User: The target is an antirestriction protein from Gammaproteobacteria, with this sequence: MMNNAAQIETAVTANQIPTTSRINALPRHFGRHMMAVETVVFAYMRELVEAYQGGYWEFYDLSNGGFYMAPTGTQELRVSVSGNYFDGDMSPDAAGIVACLFAYGYLANSTGAAALSRHFHWLRDYALDHPEAGKILAAID

The starting binder is a nanobody: QLQLVESGGGLVQAGGSMRLSCAASRNLDLFILGWHRQAPGKQRELVAKILGTVTKYADSVKGRFTISRDNTKNTVYLQMNSLKVEDTAVYYCAAYDIMEERWYWGQGTQVTVSS

Computed backbone of the complex, before any changes:
């Protein structure tokens, strides 16, 4: 008999950061790296989704200390990562998670900053239980 | 600023292989790196680009060309296999500075594929 209650209680949750608190979200999580994080996340989104034309993004705090951002909307986005043999549709939320994981990994390697490594692992742990986990994990493989 | 110098071009028989190199004058972190080509009478076109581990390729070269980078040498490579006559072009190294939103280009290297 699996213990579903204990597994549910330890699951990482995401809480949308309200508009009034957005200005402090990136500085709180990334400090001096905040502009590079935002810029590289948007760069990855444009590289992964060729038809991407911008738009409004929501910010999320994760219960484990993590953070991610993702475009709003419900229309699926076509994500392509040829190096990982991934080409498929996913929600804007899932696509945002993919872009953030690529950005955090890239910046952790380029800057050596422990905060970026922590954020990569925190977000990946959230992604393991995401409804689109299979697509997210395949895209970042 | 950033200077890019291509090398490794030349003459090769169809079906052959060739590796292009692009040496950068400084660290290439926070750049989208790529290769473009311009055949005689044609417009310059994207061949391949890379950001971190994410790569993209023109349809005409998928499965035959591989872009890579060596961070320790500030160098970008293009491995070209199964070359065709239509791959004949001047190949240009390109780097897009993500923070400054500015392109840098090399001077180009000629690749000629003979049948």
């Amino acid at each position: 008999m699996m213990n579903n209650a204990a597994q549910i209680e330890t699951a990482v949750t995401a809480n949308q950061i309200p508009t009034t608190s957005r200005i402090n979200a990136l500085p709180r999580h990334f400090g001096r790296h905040m502009m590079a994080v935002e810029t590289v996340v948007f760069a990855y989104m444009r590289e992964l989704v060729e038809a991407y034309q911008g738009g409004y993004w929501e910010f999320y705090d994760l219960s484990n200390g993590g953070f991610y951002m993702a475009p709003t909307g419900t229309q699926e986005l076509r994500v392509s990562v040829s190096g990982n043999y991934f080409d498929g549709d996913m929600s804007p939320d899932a696509a945002g998670i993919v872009a953030c994981l690529f950005a955090y990994g890239y910046l952790a390697n380029s800057t050596g900053a422990a905060a970026l490594s922590r954020h990569f692992h925190w977000l990946r742990d959230y992604a393991l239980d995401h409804p689109e986990a299979g697509k997210i994990l395949a895209a970042i493989d | 600023q950033l200077q890019l110098v291509e090398s490794g071009g030349g003459l090769v028989q169809a079906g052959g292989s060739m590796r292009l190199s692009c040496a950068a004058s400084r660290n290439l972190d926070l750049f989208i790196l790529g290769w473009h080509r311009q055949a005689p009478g044609k417009q310059r076109e994207l061949v391949a680009k890379i950001l971190g581990t994410v790569t993209k390729y023109a349809d005409s070269v998928k499965g035959r060309f591989t872009i890579s980078r060596d961070n320790t040498k500030n160098t970008v490579y293009l491995q070209m296999n199964s070359l065709k006559v239509e791959d004949t072009a001047v190949y240009y190294c390109a780097a897009y500075d993500i923070m400054e939103e500015r392109w840098y280009w090399g001077q180009g290297t000629q690749v000629t594929v003979s049948s």

Where does it sit?

Model: On a helical surface that includes the target's Ala43, Tyr44, Glu47, Leu48, Phe102 and Tyr106. All structures and outcomes here are computed predictions about the interface, not measurements. Numbering is sequential along each chain, not by an antibody scheme.

User: Where does the mutant with leucine in place of Ile98 land relative to the start?

Model: Above it in predicted binding, so it becomes the current lead. This CDR3 residue still rests on the target's Ala43 but leaves Thr39, and binder Thr55 loses a hydrogen bond to target Ser82. These losses don't explain the gain.

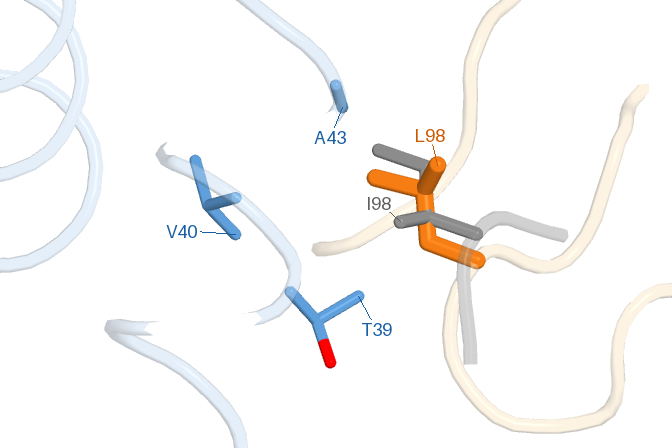
Leucine (orange) in place of Ile98 (gray), with target Thr39, Val40 and Ala43 (blue). These views use one predicted model apiece and draw its polar contacts as dashes; a bond that most other predictions lack is treated as absent in the text.

User: Do phenylalanine in place of Ile32 and tyrosine in place of Leu51 do anything to binding?

Model: Yes, they greatly weaken predicted binding, leaving no reliable pose. In the lead, Ile32 grazes target Glu47, while Leu51 in CDR2 nestles against target Ala43, Tyr44 and Tyr106. The rings may crowd the interface, but neither can be blamed alone.

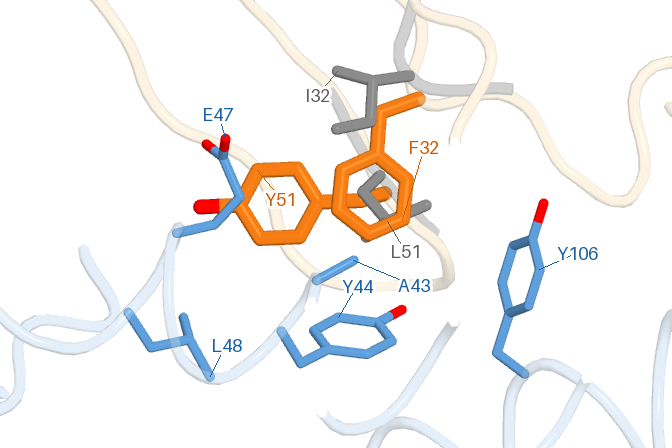
Phenylalanine in place of Ile32 and tyrosine in place of Leu51, near target Tyr44, Glu47 and Tyr106.

User: True or false: asparagine in place of Leu51 strengthens binding.

Model: False; predicted binding gets far weaker, with no dependable placement. A small polar amide probably cannot replace leucine's hydrophobic contact with the target's two tyrosines.

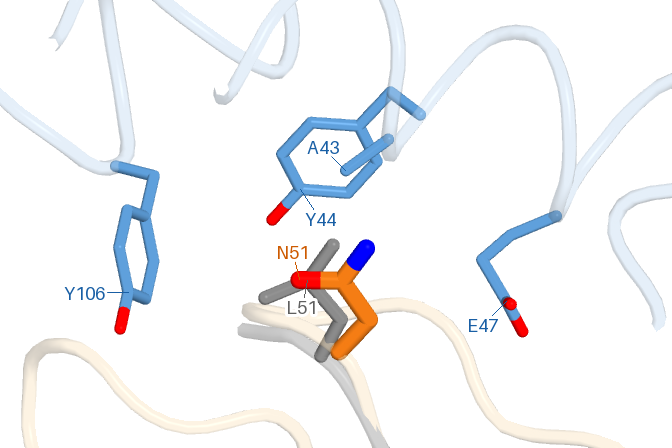
Asparagine in place of Leu51, overlaid on the lead's pose near target Tyr44 and Tyr106.

User: With glycine in place of Leu30, does the binder hold on as well?

Model: No, it is predicted to hold less well. This CDR1 position keeps its backbone hydrogen bond to target Tyr106, and binder Thr55 regains its lost bond. Glycine may loosen the loop or leave hydrophobic surface uncovered.

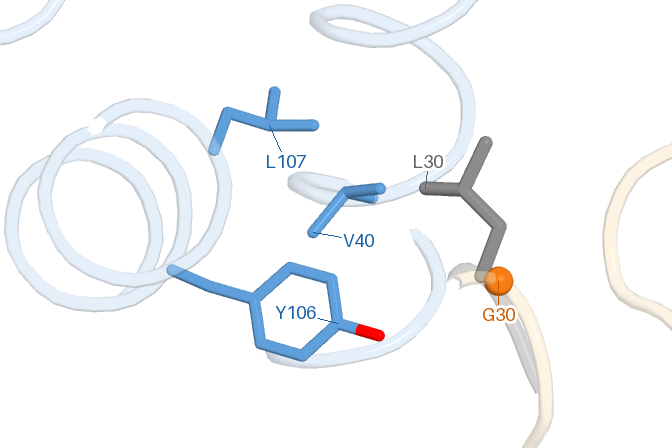
Glycine in place of Leu30, near target Val40, Tyr106 and Leu107.

User: Where does alanine in place of Val54 land?

Model: Far below the current lead in the predictions. Valine touches target Tyr44, Leu48 and Phe102, whereas alanine reaches only Tyr44, probably underfilling this hydrophobic patch. Binder Lys56 also loses a hydrogen bond to the backbone of target Ser80.

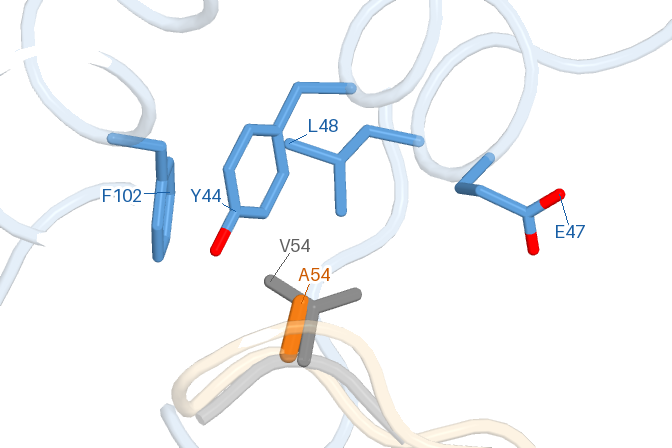
Alanine in place of Val54, near target Tyr44, Leu48 and Phe102.

User: Does glutamate in place of Asp97 affect binding at all?

Model: Yes, it strengthens predicted binding and joins Leu98 in the current lead. Neither side chain touches the target steadily, so contacts leave this unexplained.

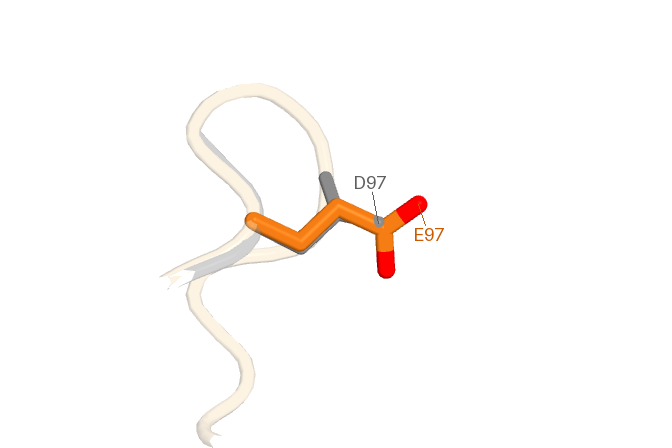
Glutamate in place of Asp97, with no target residue close enough to draw.

User: True or false: tryptophan in place of Leu51 strengthens binding.

Model: False; computed binding is far weaker, and the pose is uncertain. Tryptophan is hydrophobic but probably too bulky for leucine's place against target Ala43, Tyr44 and Tyr106. Alongside asparagine, this suggests that both size and polarity matter.

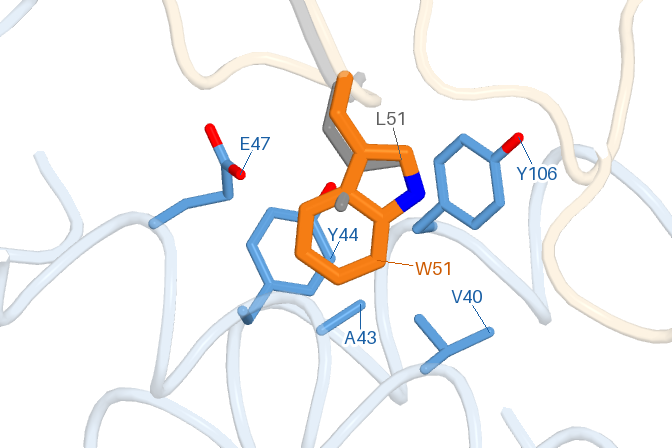
Tryptophan in place of Leu51, overlaid on the lead's pose near target Ala43, Tyr44 and Tyr106.

User: Does the mutant with phenylalanine in place of Gly52 hold on as well?

Model: No, its predicted hold is much weaker. Glycine only skims target Tyr44 and Tyr106. The new ring leans on Tyr106 while binder Leu51 loses that contact, suggesting it displaces a useful neighbour.

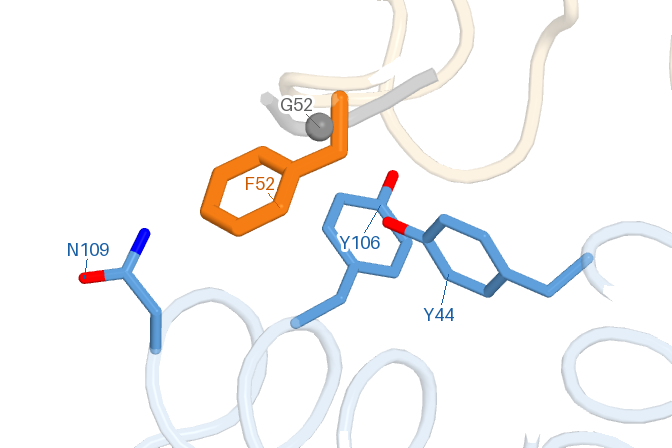
Phenylalanine in place of Gly52, near target Tyr44, Tyr106 and Asn109.

User: Where does the mutant with leucine in place of Ile32 and asparagine in place of Lys49 land?

Model: Far above the current lead in predicted binding, so both edits carry forward. Leu32 presses on target Glu47, which isoleucine only grazes. Asn49 hydrogen-bonds to that glutamate, and the salt bridge passes from binder Lys49 to Lys56. Binder Leu30 also settles against target Tyr106, although some contacts with target Ser82 and Ser110 disappear. The rearrangement around Glu47 may drive the gain, but neither edit can take sole credit.

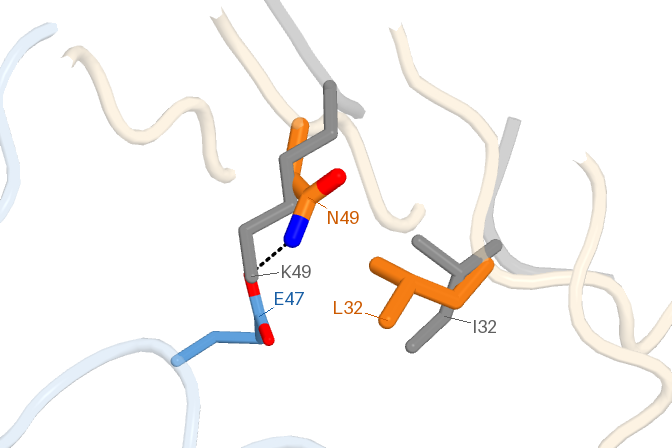
Leucine in place of Ile32 and asparagine in place of Lys49, beside target Glu47.

User: Does valine in place of Gly52 do anything to binding?

Model: Yes, it weakens modelled binding. Valine contacts target Tyr106, but binder Leu51 loses that contact and its backbone hydrogen bond to target Tyr44. The salt bridge goes too. Again, a side chain here seems to disturb its neighbours.

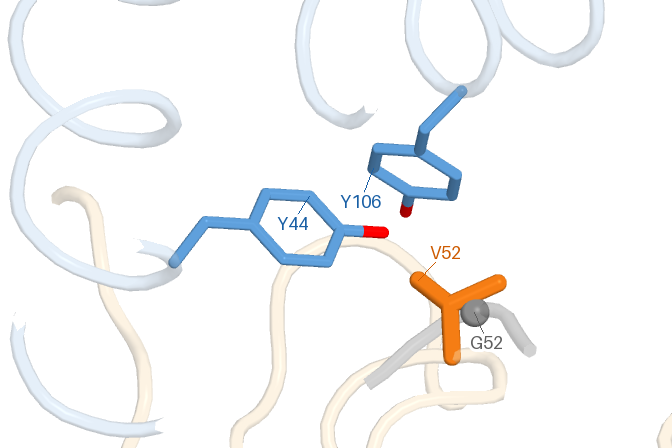
Valine in place of Gly52, near target Tyr44 and Tyr106.

User: True or false: glutamate in place of Leu30 strengthens binding.

Model: False; predicted binding falls sharply. Leucine lies against target Tyr106 and bonds to it through the backbone, whereas glutamate hardly reaches it. Binder Asp29 picks up a backbone bond there, but Lys56 loses its salt bridge. A charge probably suits this hydrophobic surface poorly.

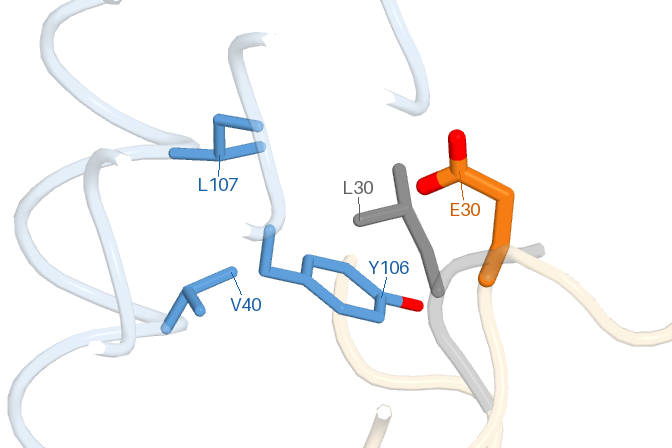
Glutamate in place of Leu30, near target Val40, Tyr106 and Leu107.

User: With histidine in place of Lys56, does the binder hold on as well?

Model: No, it is expected to hold far less well. Histidine touches target Glu50 instead of pairing with Glu47, and binder Leu51 leaves target Tyr106. Shorter and mostly uncharged, histidine is probably a poor partner for Glu47.

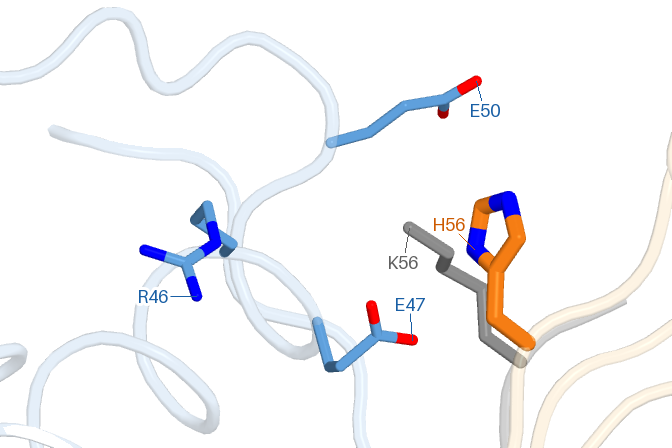
Histidine in place of Lys56, near target Arg46, Glu47 and Glu50.

User: Where does tyrosine in place of Asp29, with isoleucine in place of Leu30, land?

Model: Below the current lead in predicted binding. Tyr29 rests on target Ser110, which aspartate only brushes, and Ile30 keeps target Tyr106 while adding Leu107. Yet binder Lys56 loses its salt bridge, which may outweigh the added contacts.

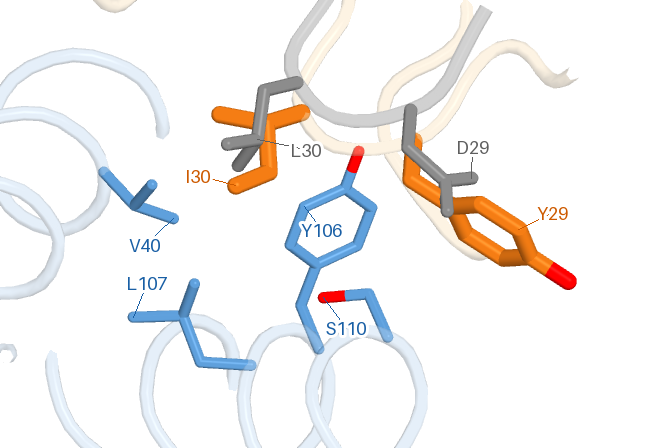
Tyrosine in place of Asp29 and isoleucine in place of Leu30, near target Tyr106, Leu107 and Ser110.

User: Do leucine in place of Gly52 and threonine in place of Leu98 change binding?

Model: Yes, they greatly weaken predicted binding, and no trustworthy pose emerges. Crowding at position 52 would fit the earlier mutants, but replacing the leucine that rests on target Ala43 could also contribute.

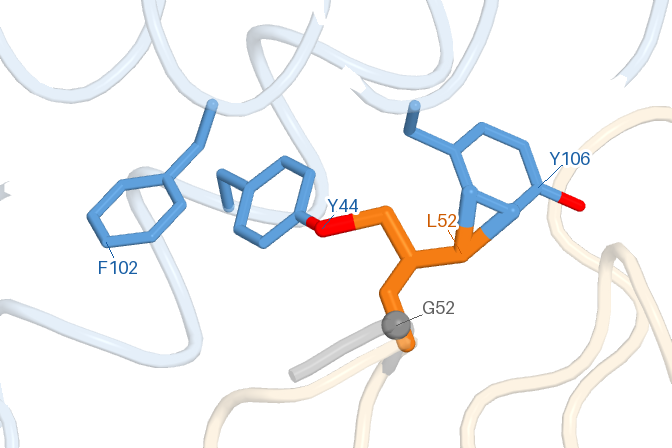
Leucine in place of Gly52, near target Tyr44, Phe102 and Tyr106.

User: True or false: tyrosine in place of Asn49, with isoleucine in place of Val54, strengthens binding.

Model: False; modelled binding gets far weaker. Ile54 keeps valine's partners. Tyr49 touches target Glu47 without asparagine's hydrogen bond, and binder Lys56 trades its salt bridge for a bond to that glutamate's backbone. Those polar losses may be responsible, though the edits' effects cannot be separated.

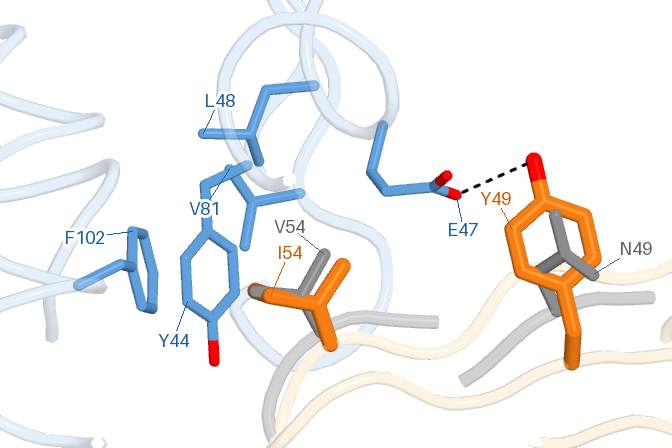
Tyrosine in place of Asn49 and isoleucine in place of Val54, near target Tyr44, Glu47, Leu48 and Phe102.

User: With histidine in place of Leu51 and isoleucine in place of Leu98, does the binder hold on as well?

Model: No, its predicted hold is far weaker, with no convincing placement. The starting binder accommodates Ile98, so the likelier cause is a polar ring replacing Leu51 against the target's tyrosines.

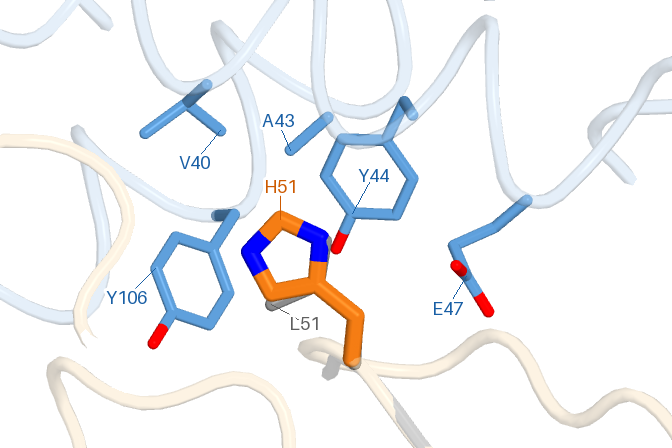
Histidine in place of Leu51, overlaid on the lead's pose near target Tyr44 and Tyr106.

User: Where does valine in place of Lys56 land?

Model: Far below the current lead in computed binding. Valine still touches target Glu47 but cannot form a salt bridge. As with histidine, lysine's reach and charge appear to be what is missing.

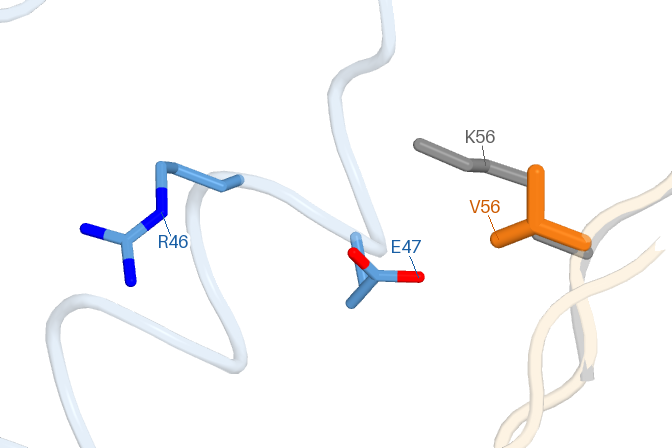
Valine in place of Lys56, near target Arg46 and Glu47.

User: Which design is best overall?

Model: The one carrying Leu32, Asn49, Glu97 and Leu98, predicted to bind far better than the start, in a confident pose: QLQLVESGGGLVQAGGSMRLSCAASRNLDLFLLGWHRQAPGKQRELVANILGTVTKYADSVKGRFTISRDNTKNTVYLQMNSLKVEDTAVYYCAAYELMEERWYWGQGTQVTVSS

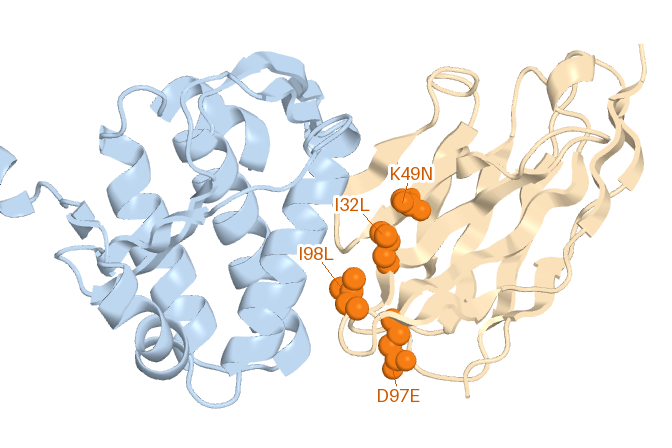
The final complex, with target pale blue, binder pale orange and side chains changed from the start as orange spheres.

User: What does this target want from a binder?

Model: The predictions favor medium-sized aliphatic side chains on its hydrophobic surface: binder Leu51 against target Ala43, Tyr44 and Tyr106, Val54 against target Tyr44, Leu48 and Phe102, and Leu30 against target Tyr106. In CDR3, Leu98 and the untested Met99 cover target Ala43, Met35, Ala36 and Thr39, while binder Glu97 is favored without steady contact.

Around target Glu47, they favor binder Lys56 for a salt bridge, with Leu32 and Asn49 together supplying packing and a hydrogen bond. They disfavor bulky or polar replacements for binder Leu51, added bulk at Gly52, shrinking Val54, glycine or a negative charge at position 30, and extra contacts that cost the salt bridge.